Researcher: The target is the cytochrome b5 heme-binding domain of Aspergillus niger nitrate reductase [NADPH].

Target sequence: NRIIDLQEFKKNSSDEKPWFIVNGEVYDGTAFLEGHPGGAQSIISSAGIDVSEEFLAIHTQTAKAMMPDYHIGTMD

Starting minibinder, 81 residues: MSKKEKEIIKKIEKLIDVLLKKYSKELNEALDEEDEEELERLKEKLAYRIMFMLYLDGDEPEFEDVLELVKEGVKEAKERR

Predicted structure:
Amino acid sequence: NRIIDLQEFKKNSSDEKPWFIVNGEVYDGTAFLEGHPGGAQSIISSAGIDVSEEFLAIHTQTAKAMMPDYHIGTMD
Amino acid sequence: MSKKEKEIIKKIEKLIDVLLKKYSKELNEALDEEDEEELERLKEKLAYRIMFMLYLDGDEPEFEDVLELVKEGVKEAKERR
């Protein structure tokens, strides 16, 4: 499990490499850029952002089951 | 309207409530300054954020439907000030 500091996290908050945070864990959103129509702009809006509040609000088992495939590390 | 569509609308409404609170400072500043350009930018930003959260949950609503609901939520928030 890789530990990611804030500087590294912010460096990867680009349109081409959109990382985001859920509950202190960092995920690589790059696959979502190509995965579905309209997806690029939606993930770009979340690049470099902690989306924990949004994620918790609609908590589902589908999202929880999918997220490990995109996990890259833990925030310091 | 199907059960699934009703469930998606409920998710959108929850997300709007969360996001309007999360970005309340930006929203109130734009409303106070009557900055219509910034208000439109914020509404679109929130709609895209909602689209992403729903996509993670396996849902694929239409962007324009989500944006319409965001606009309604902002209008209601403005009226409650």

What is the site like?

Modeller: It combines hydrophobic target residues, including Phe20, Phe32, Phe55 and Ile58, with serines and the acidic Glu53 and Glu54. The binder meets it with helices 1 and 2. All structures and binding effects here are computed estimates, untested by experiment.

Researcher: Is R49F/F52L worth synthesizing for tighter binding?

Modeller: No, it probably binds far worse, and it has no reliable pose. On binder helix 2, Arg49 forms a salt bridge with target Glu54 and hydrogen bonds to Ser45 and Ser46, while binder Phe52 lies against target Phe20, Phe32 and Ile43. The mutant gives up both the charge and that ring, so either could be responsible.

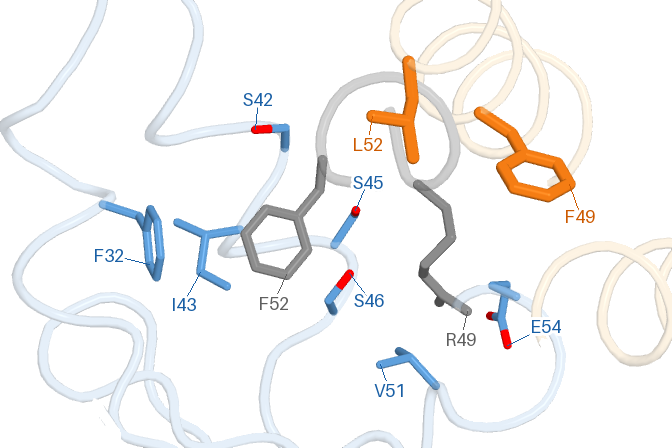
R49F/F52L overlaid on the earlier pose near target Phe32 and Glu54, with old side chains gray, new ones orange and target residues blue. Throughout, dashed lines are the polar contacts of just the one model drawn; the text follows the consensus of the predictions, so the two can differ.

Researcher: Does binding rise after Y48K/R49H?

Modeller: No, it is predicted to fall. Binder Tyr48 rests on target Gln41 and Ser42, whereas lysine keeps only Ser42. Binder His49 hydrogen bonds to target Glu54, but the salt bridge and serine bonds disappear, plausibly because histidine is shorter and mostly neutral.

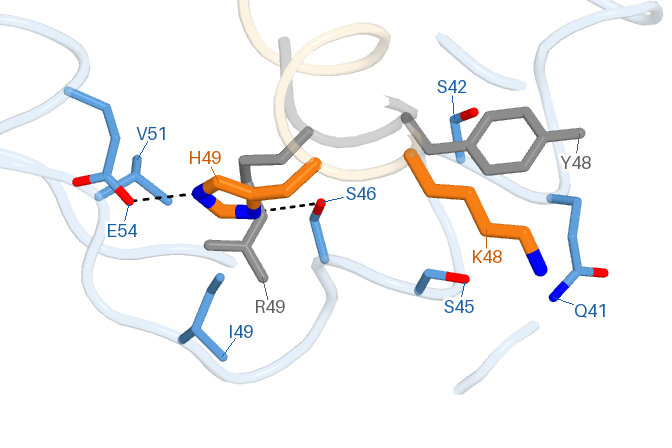
Y48K/R49H near target Gln41, Ser42 and Glu54.

Researcher: Is K11E/Y48H likely to strengthen binding?

Modeller: No, it is probably neutral. Binder position 11, on helix 1, touches target Ile58 with either charge. Binder His48 keeps tyrosine's contacts and adds a hydrogen bond to target Ser42, without evident benefit.

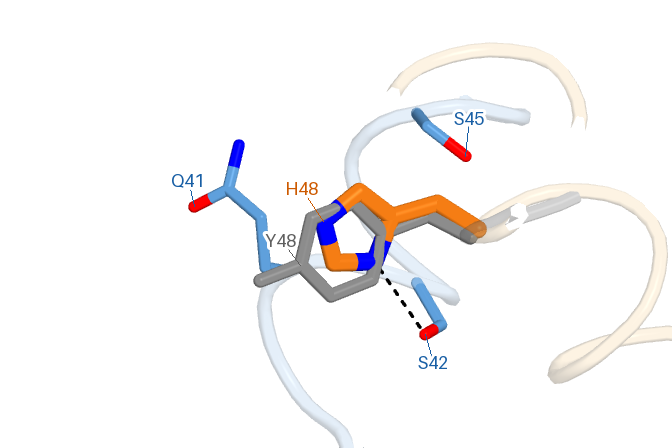
Y48H beside target Gln41, Ser42 and Ser45.

Researcher: How does F52P/Y55N stack up against the working design?

Modeller: Far behind in predicted binding, with no dependable pose. The binder loses the Phe52 ring and Tyr55, which leans on target His36. Proline may also distort helix 2.

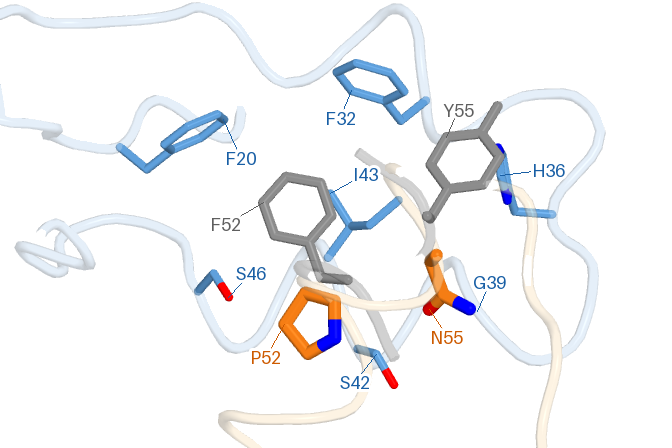
F52P/Y55N near target Phe20, Phe32 and His36.

Researcher: Does binding survive L19N/D57Q intact?

Modeller: No, it is expected to weaken sharply. Binder Asn19 still touches target Glu54, as leucine does, but Gln57 loses aspartate's hydrogen bond to target Thr60. Binder Lys22 also loses its salt bridge to target Glu53. These losses seem modest for such a drop; polar asparagine might additionally unsettle the binder's helix packing.

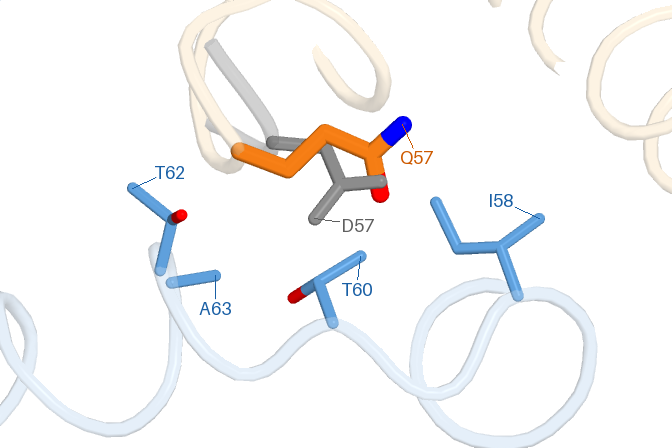
D57Q beside target Ile58 and Thr60.

Researcher: What does E13R/K43R do to affinity?

Modeller: It leaves predicted affinity about the same. Neither binder position, on helices 1 and 2 respectively, engages the target steadily before or after, which may explain why even a charge reversal is tolerated.

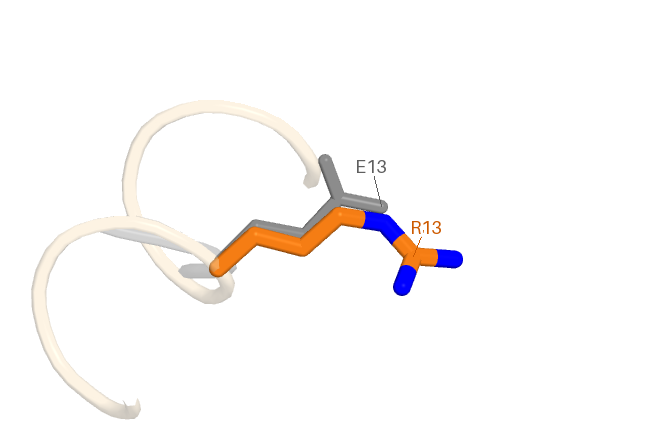
E13R, with no target residue close enough to draw.

Researcher: Is L15K/E60D worth making?

Modeller: No, it probably binds much worse, and its placement is uncertain. Binder Leu15, on helix 1, sits against target Glu54 and Ile58, while the binder's loop residue Glu60 has no stable contact. Burying lysine's charge beside Ile58 is the likelier problem, though the substitutions are not separated.

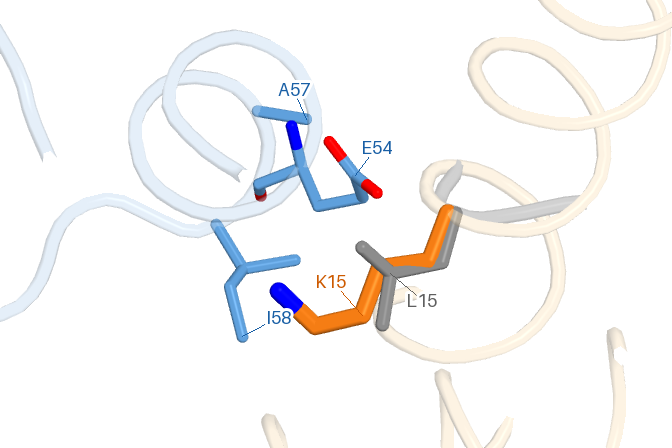
L15K overlaid on the earlier pose near target Glu54, Ala57 and Ile58.

Researcher: Does binding go up with K45Q/R49Q?

Modeller: No, modelled binding falls. Binder Lys45 only grazes target Ser45, and glutamine loses that touch. Binder Gln49 rests on Ser45 without arginine's hydrogen bonds or salt bridge, suggesting that polarity alone cannot replace its reach and charge.

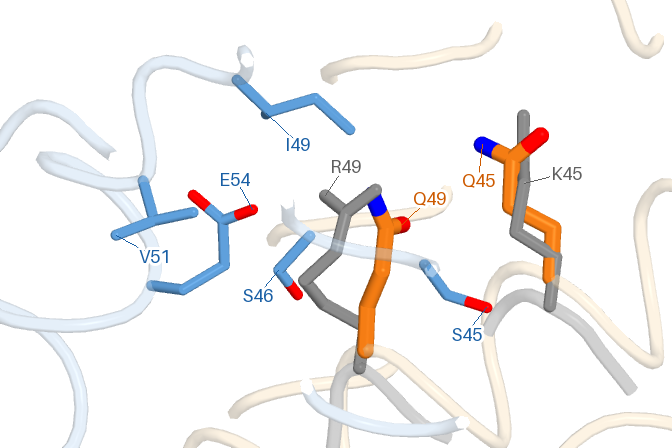
K45Q/R49Q near target Ser45, Ser46 and Glu54.

Researcher: Is Y23W/L54F likely to tighten binding?

Modeller: No, it probably weakens it. Binder Tyr23 and Leu54 just brush target Ile49 and Ile58 respectively, and neither larger replacement holds a contact. Their bulk may shift the helices, since binder Arg49 loses its bond to the target Ser45 backbone and binder Phe52 leaves target Phe32.

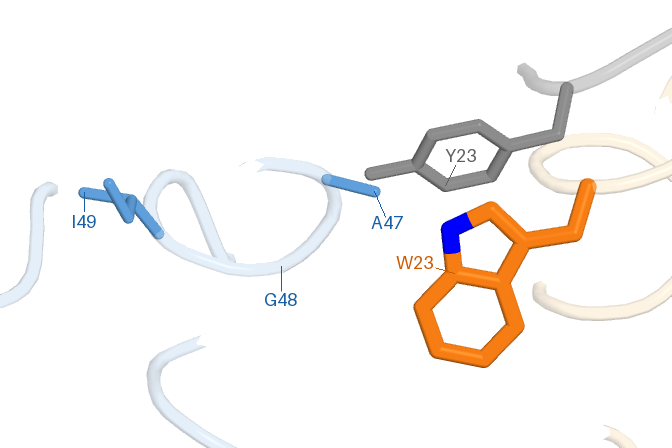
Y23W near target Ala47, Gly48 and Ile49.

Researcher: How does K14I/E62S compare with the working design?

Modeller: It is ahead in predicted binding and becomes the working design. On helix 1, binder Lys14 scarcely reaches target Ala57, whereas isoleucine packs against target Ile58. Binder Met53 gains a backbone hydrogen bond to target His59, which binder Asp57 now touches too. Binder loop position 62 stays out of contact, so added hydrophobic packing is a plausible explanation, though Ser62 could help indirectly.

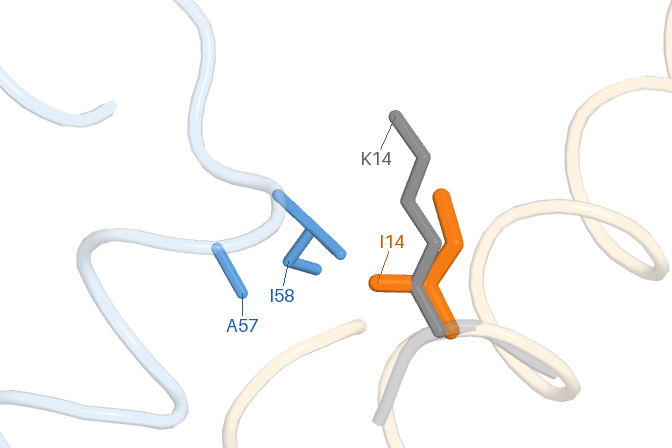
K14I beside target Ala57 and Ile58.

Researcher: Does binding hold up after Y48R/M53F?

Modeller: No, it is predicted to weaken greatly, leaving no trustworthy pose. Binder Met53 fits among target Val51, Glu54, Phe55 and His59, where a rigid ring may not be accommodated. Replacing binder Tyr48 beside target Gln41 and Ser42 could also contribute.

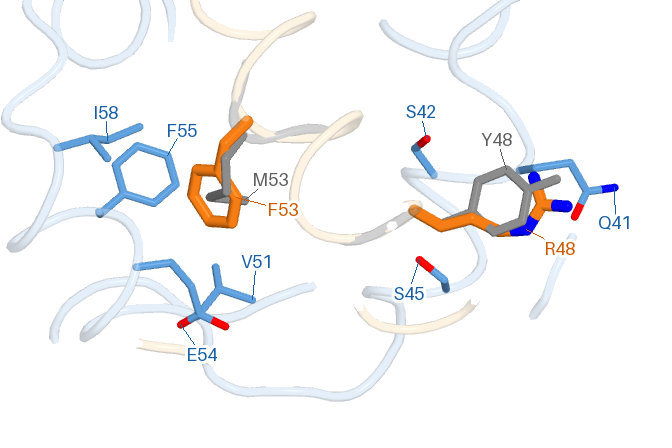
Y48R/M53F near target Gln41, Ser42, Val51 and Phe55.

Researcher: What happens to affinity with Y23I/R49I?

Modeller: Predicted affinity drops steeply, and the pose is unresolved. Isoleucine at binder position 49 cannot make arginine's side-chain bonds to target Ser46 and Glu54. Binder Tyr23 has little target contact to lose but might support the fold.

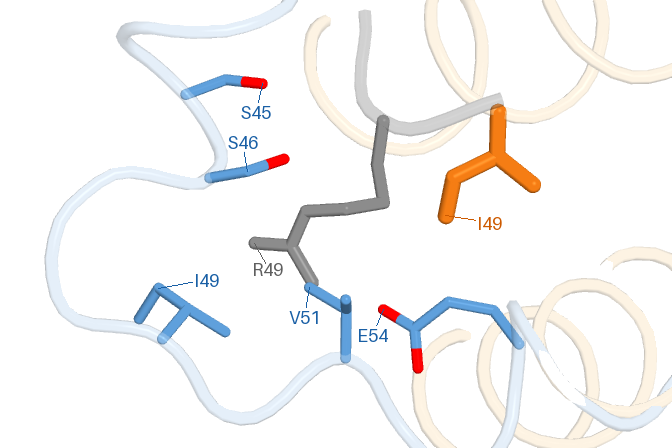
R49I overlaid on the earlier pose near target Ser45, Ser46 and Glu54.

Researcher: Is V18T/F52L worth synthesizing?

Modeller: No, it probably binds worse. On helix 1, binder Thr18 retains valine's contact with target Glu53 and adds Ala57. Binder Leu52 keeps target Ser42 and Ile43 but loses Phe20, Phe32 and Ser46, so it appears too small for this pocket.

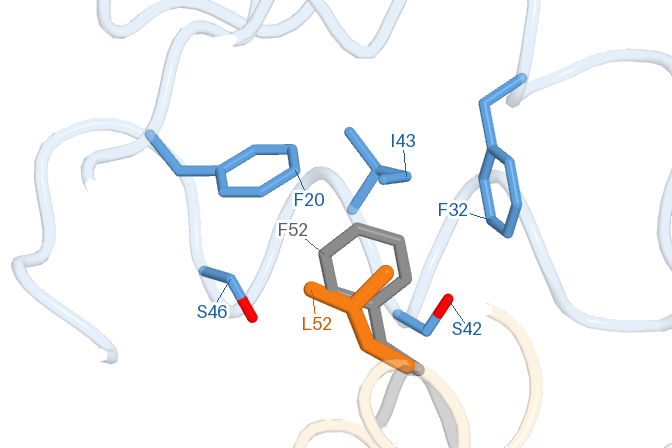
F52L among target Phe20, Phe32 and Ile43.

Researcher: Does binding increase with Y23F/Y48H?

Modeller: No, computed binding falls a long way. Binder His48 again hydrogen bonds to target Ser42, Phe23 loses the faint touch on target Ile49, and binder Arg49 loses its bond to the target Ser45 backbone. His48 was tolerated earlier, which casts suspicion on removing Tyr23's hydroxyl, but the contacts do not explain so large a loss.

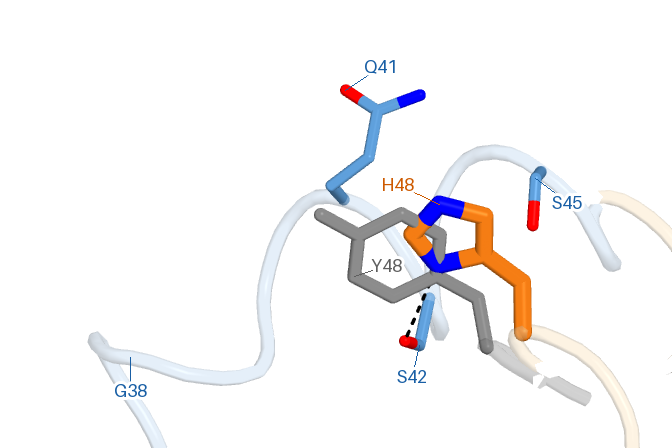
Y48H near target Gly38, Gln41 and Ser42.

Researcher: Is K22Y/L56M likely to improve binding?

Modeller: No, it probably weakens it severely, and no clear pose emerges. Binder Lys22, on helix 1, pairs with target Glu53 and Glu54 and bonds to the Asp50 backbone. Tyrosine cannot supply that charge. Methionine preserves the hydrophobic character of binder Leu56, beside target Phe32 and Phe55, so losing lysine seems the likelier cause.

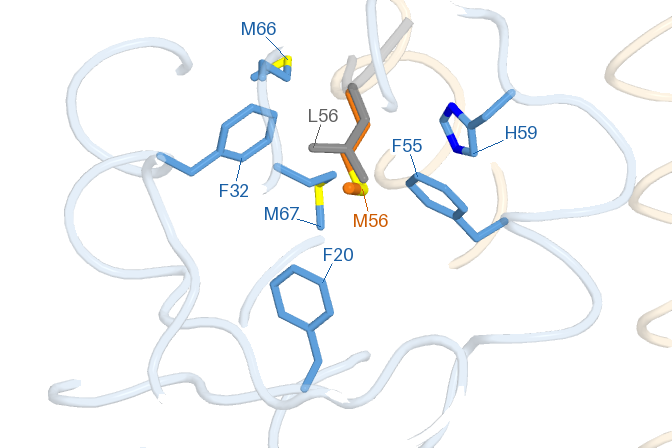
L56M near target Phe32, Phe55 and Met66.

Researcher: Where does L56E/D57M stand against the working design?

Modeller: Far behind in the predictions, without a convincing pose. Glutamate puts a charge where binder Leu56 meets target Phe32, Phe55 and Met66, which is probably costly. Methionine also removes binder Asp57's capacity to bond with target Thr60.

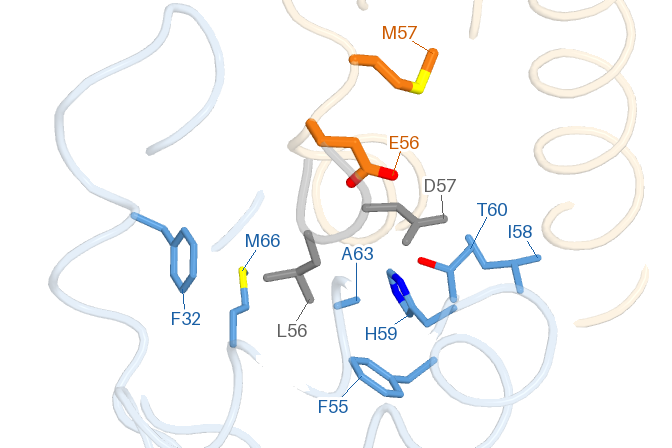
L56E/D57M overlaid on the earlier pose near target Phe32, Phe55 and Thr60.

Researcher: Does binding survive Y48R/Y55F?

Modeller: Yes, it is predicted to stay about level, so the working design stands. Binder Arg48 hydrogen bonds to target Gln41 and Ser42. Binder Phe55 keeps target His36 and Gly39 while trading Ser42 for Ile43, suggesting the hydroxyl is dispensable. Tolerance of Arg48 here also points toward M53F as the earlier problem.

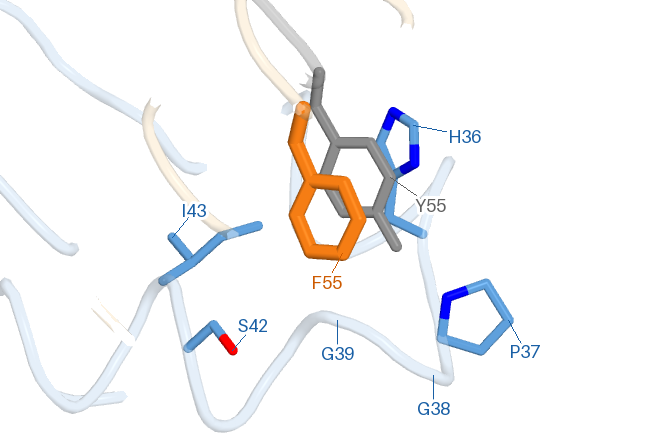
Y55F beside target His36, Gly39 and Ile43.

Researcher: How does V18L/Y55E affect affinity?

Modeller: It greatly reduces predicted affinity. Binder Leu18 only skims target Glu53, where valine sits snugly. Binder Glu55 gains hydrogen bonds to target Ser42 and the Gly38 backbone, but binder Lys22, Arg49 and Leu56 all lose some packing. The new bonds may not repay a poorer fit and a lost ring.

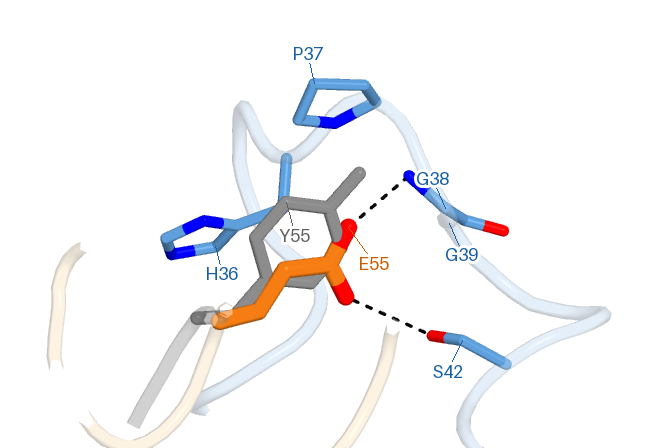
Y55E near target His36, Gly38 and Ser42.

Researcher: Is K45M/L56F worth making for tighter binding?

Modeller: Yes, likely worth it: predicted binding improves, and it becomes the working design. Binder Met45, like lysine, only grazes target Ser45. Binder Phe56 keeps target Phe32, Phe55 and His59 and exchanges Met66 for Met67, while binder Asp57 moves its hydrogen bond from target Thr60 to His59. A ring among aromatic neighbours plausibly explains the gain, although Met45 may contribute.

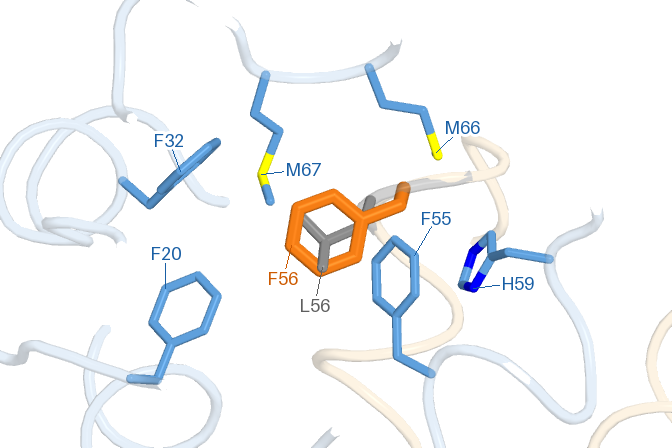
L56F among target Phe32, Phe55, His59 and Met67.

Researcher: Which design is best overall?

Modeller: That last mutant, carrying K14I/K45M/L56F/E62S. It is predicted to bind better than the start, with a confidently modelled interface.

Final sequence: MSKKEKEIIKKIEILIDVLLKKYSKELNEALDEEDEEELERLKEMLAYRIMFMLYFDGDEPSFEDVLELVKEGVKEAKERR

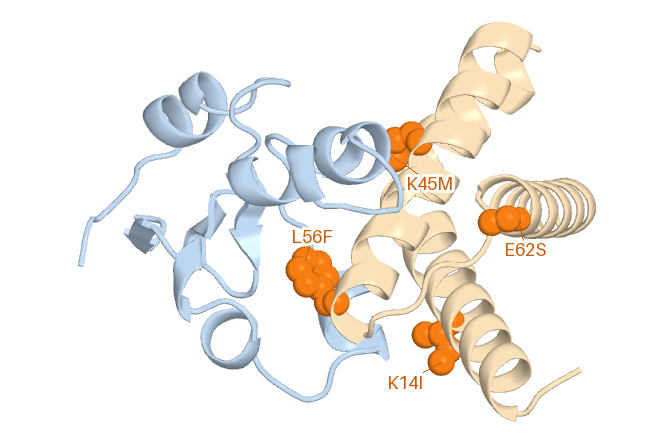
The final complex, with the target pale blue, the binder pale orange and the changed side chains as orange spheres.

Researcher: What does this target want from a binder?

Modeller: The predictions favor a hydrophobic centre: binder Phe52, Met53 and Phe56 against the target's phenylalanines, with an aromatic ring at binder position 55 beside target His36. They favor binder Ile14 and Leu15 over target Ile58, and binder Lys22 and Arg49 as long, positive partners for target Glu54. Binder positions 11, 13, 43 and 48 look more forgiving.

They disfavor charge at binder positions 15 and 56, shrinking Phe52, enlarging Met53 and replacing Lys22 or Arg49. Binder Val18, Leu19, Tyr23 and Asp57 also seem safer kept. Because substitutions come in pairs, each preference for a single position remains an inference.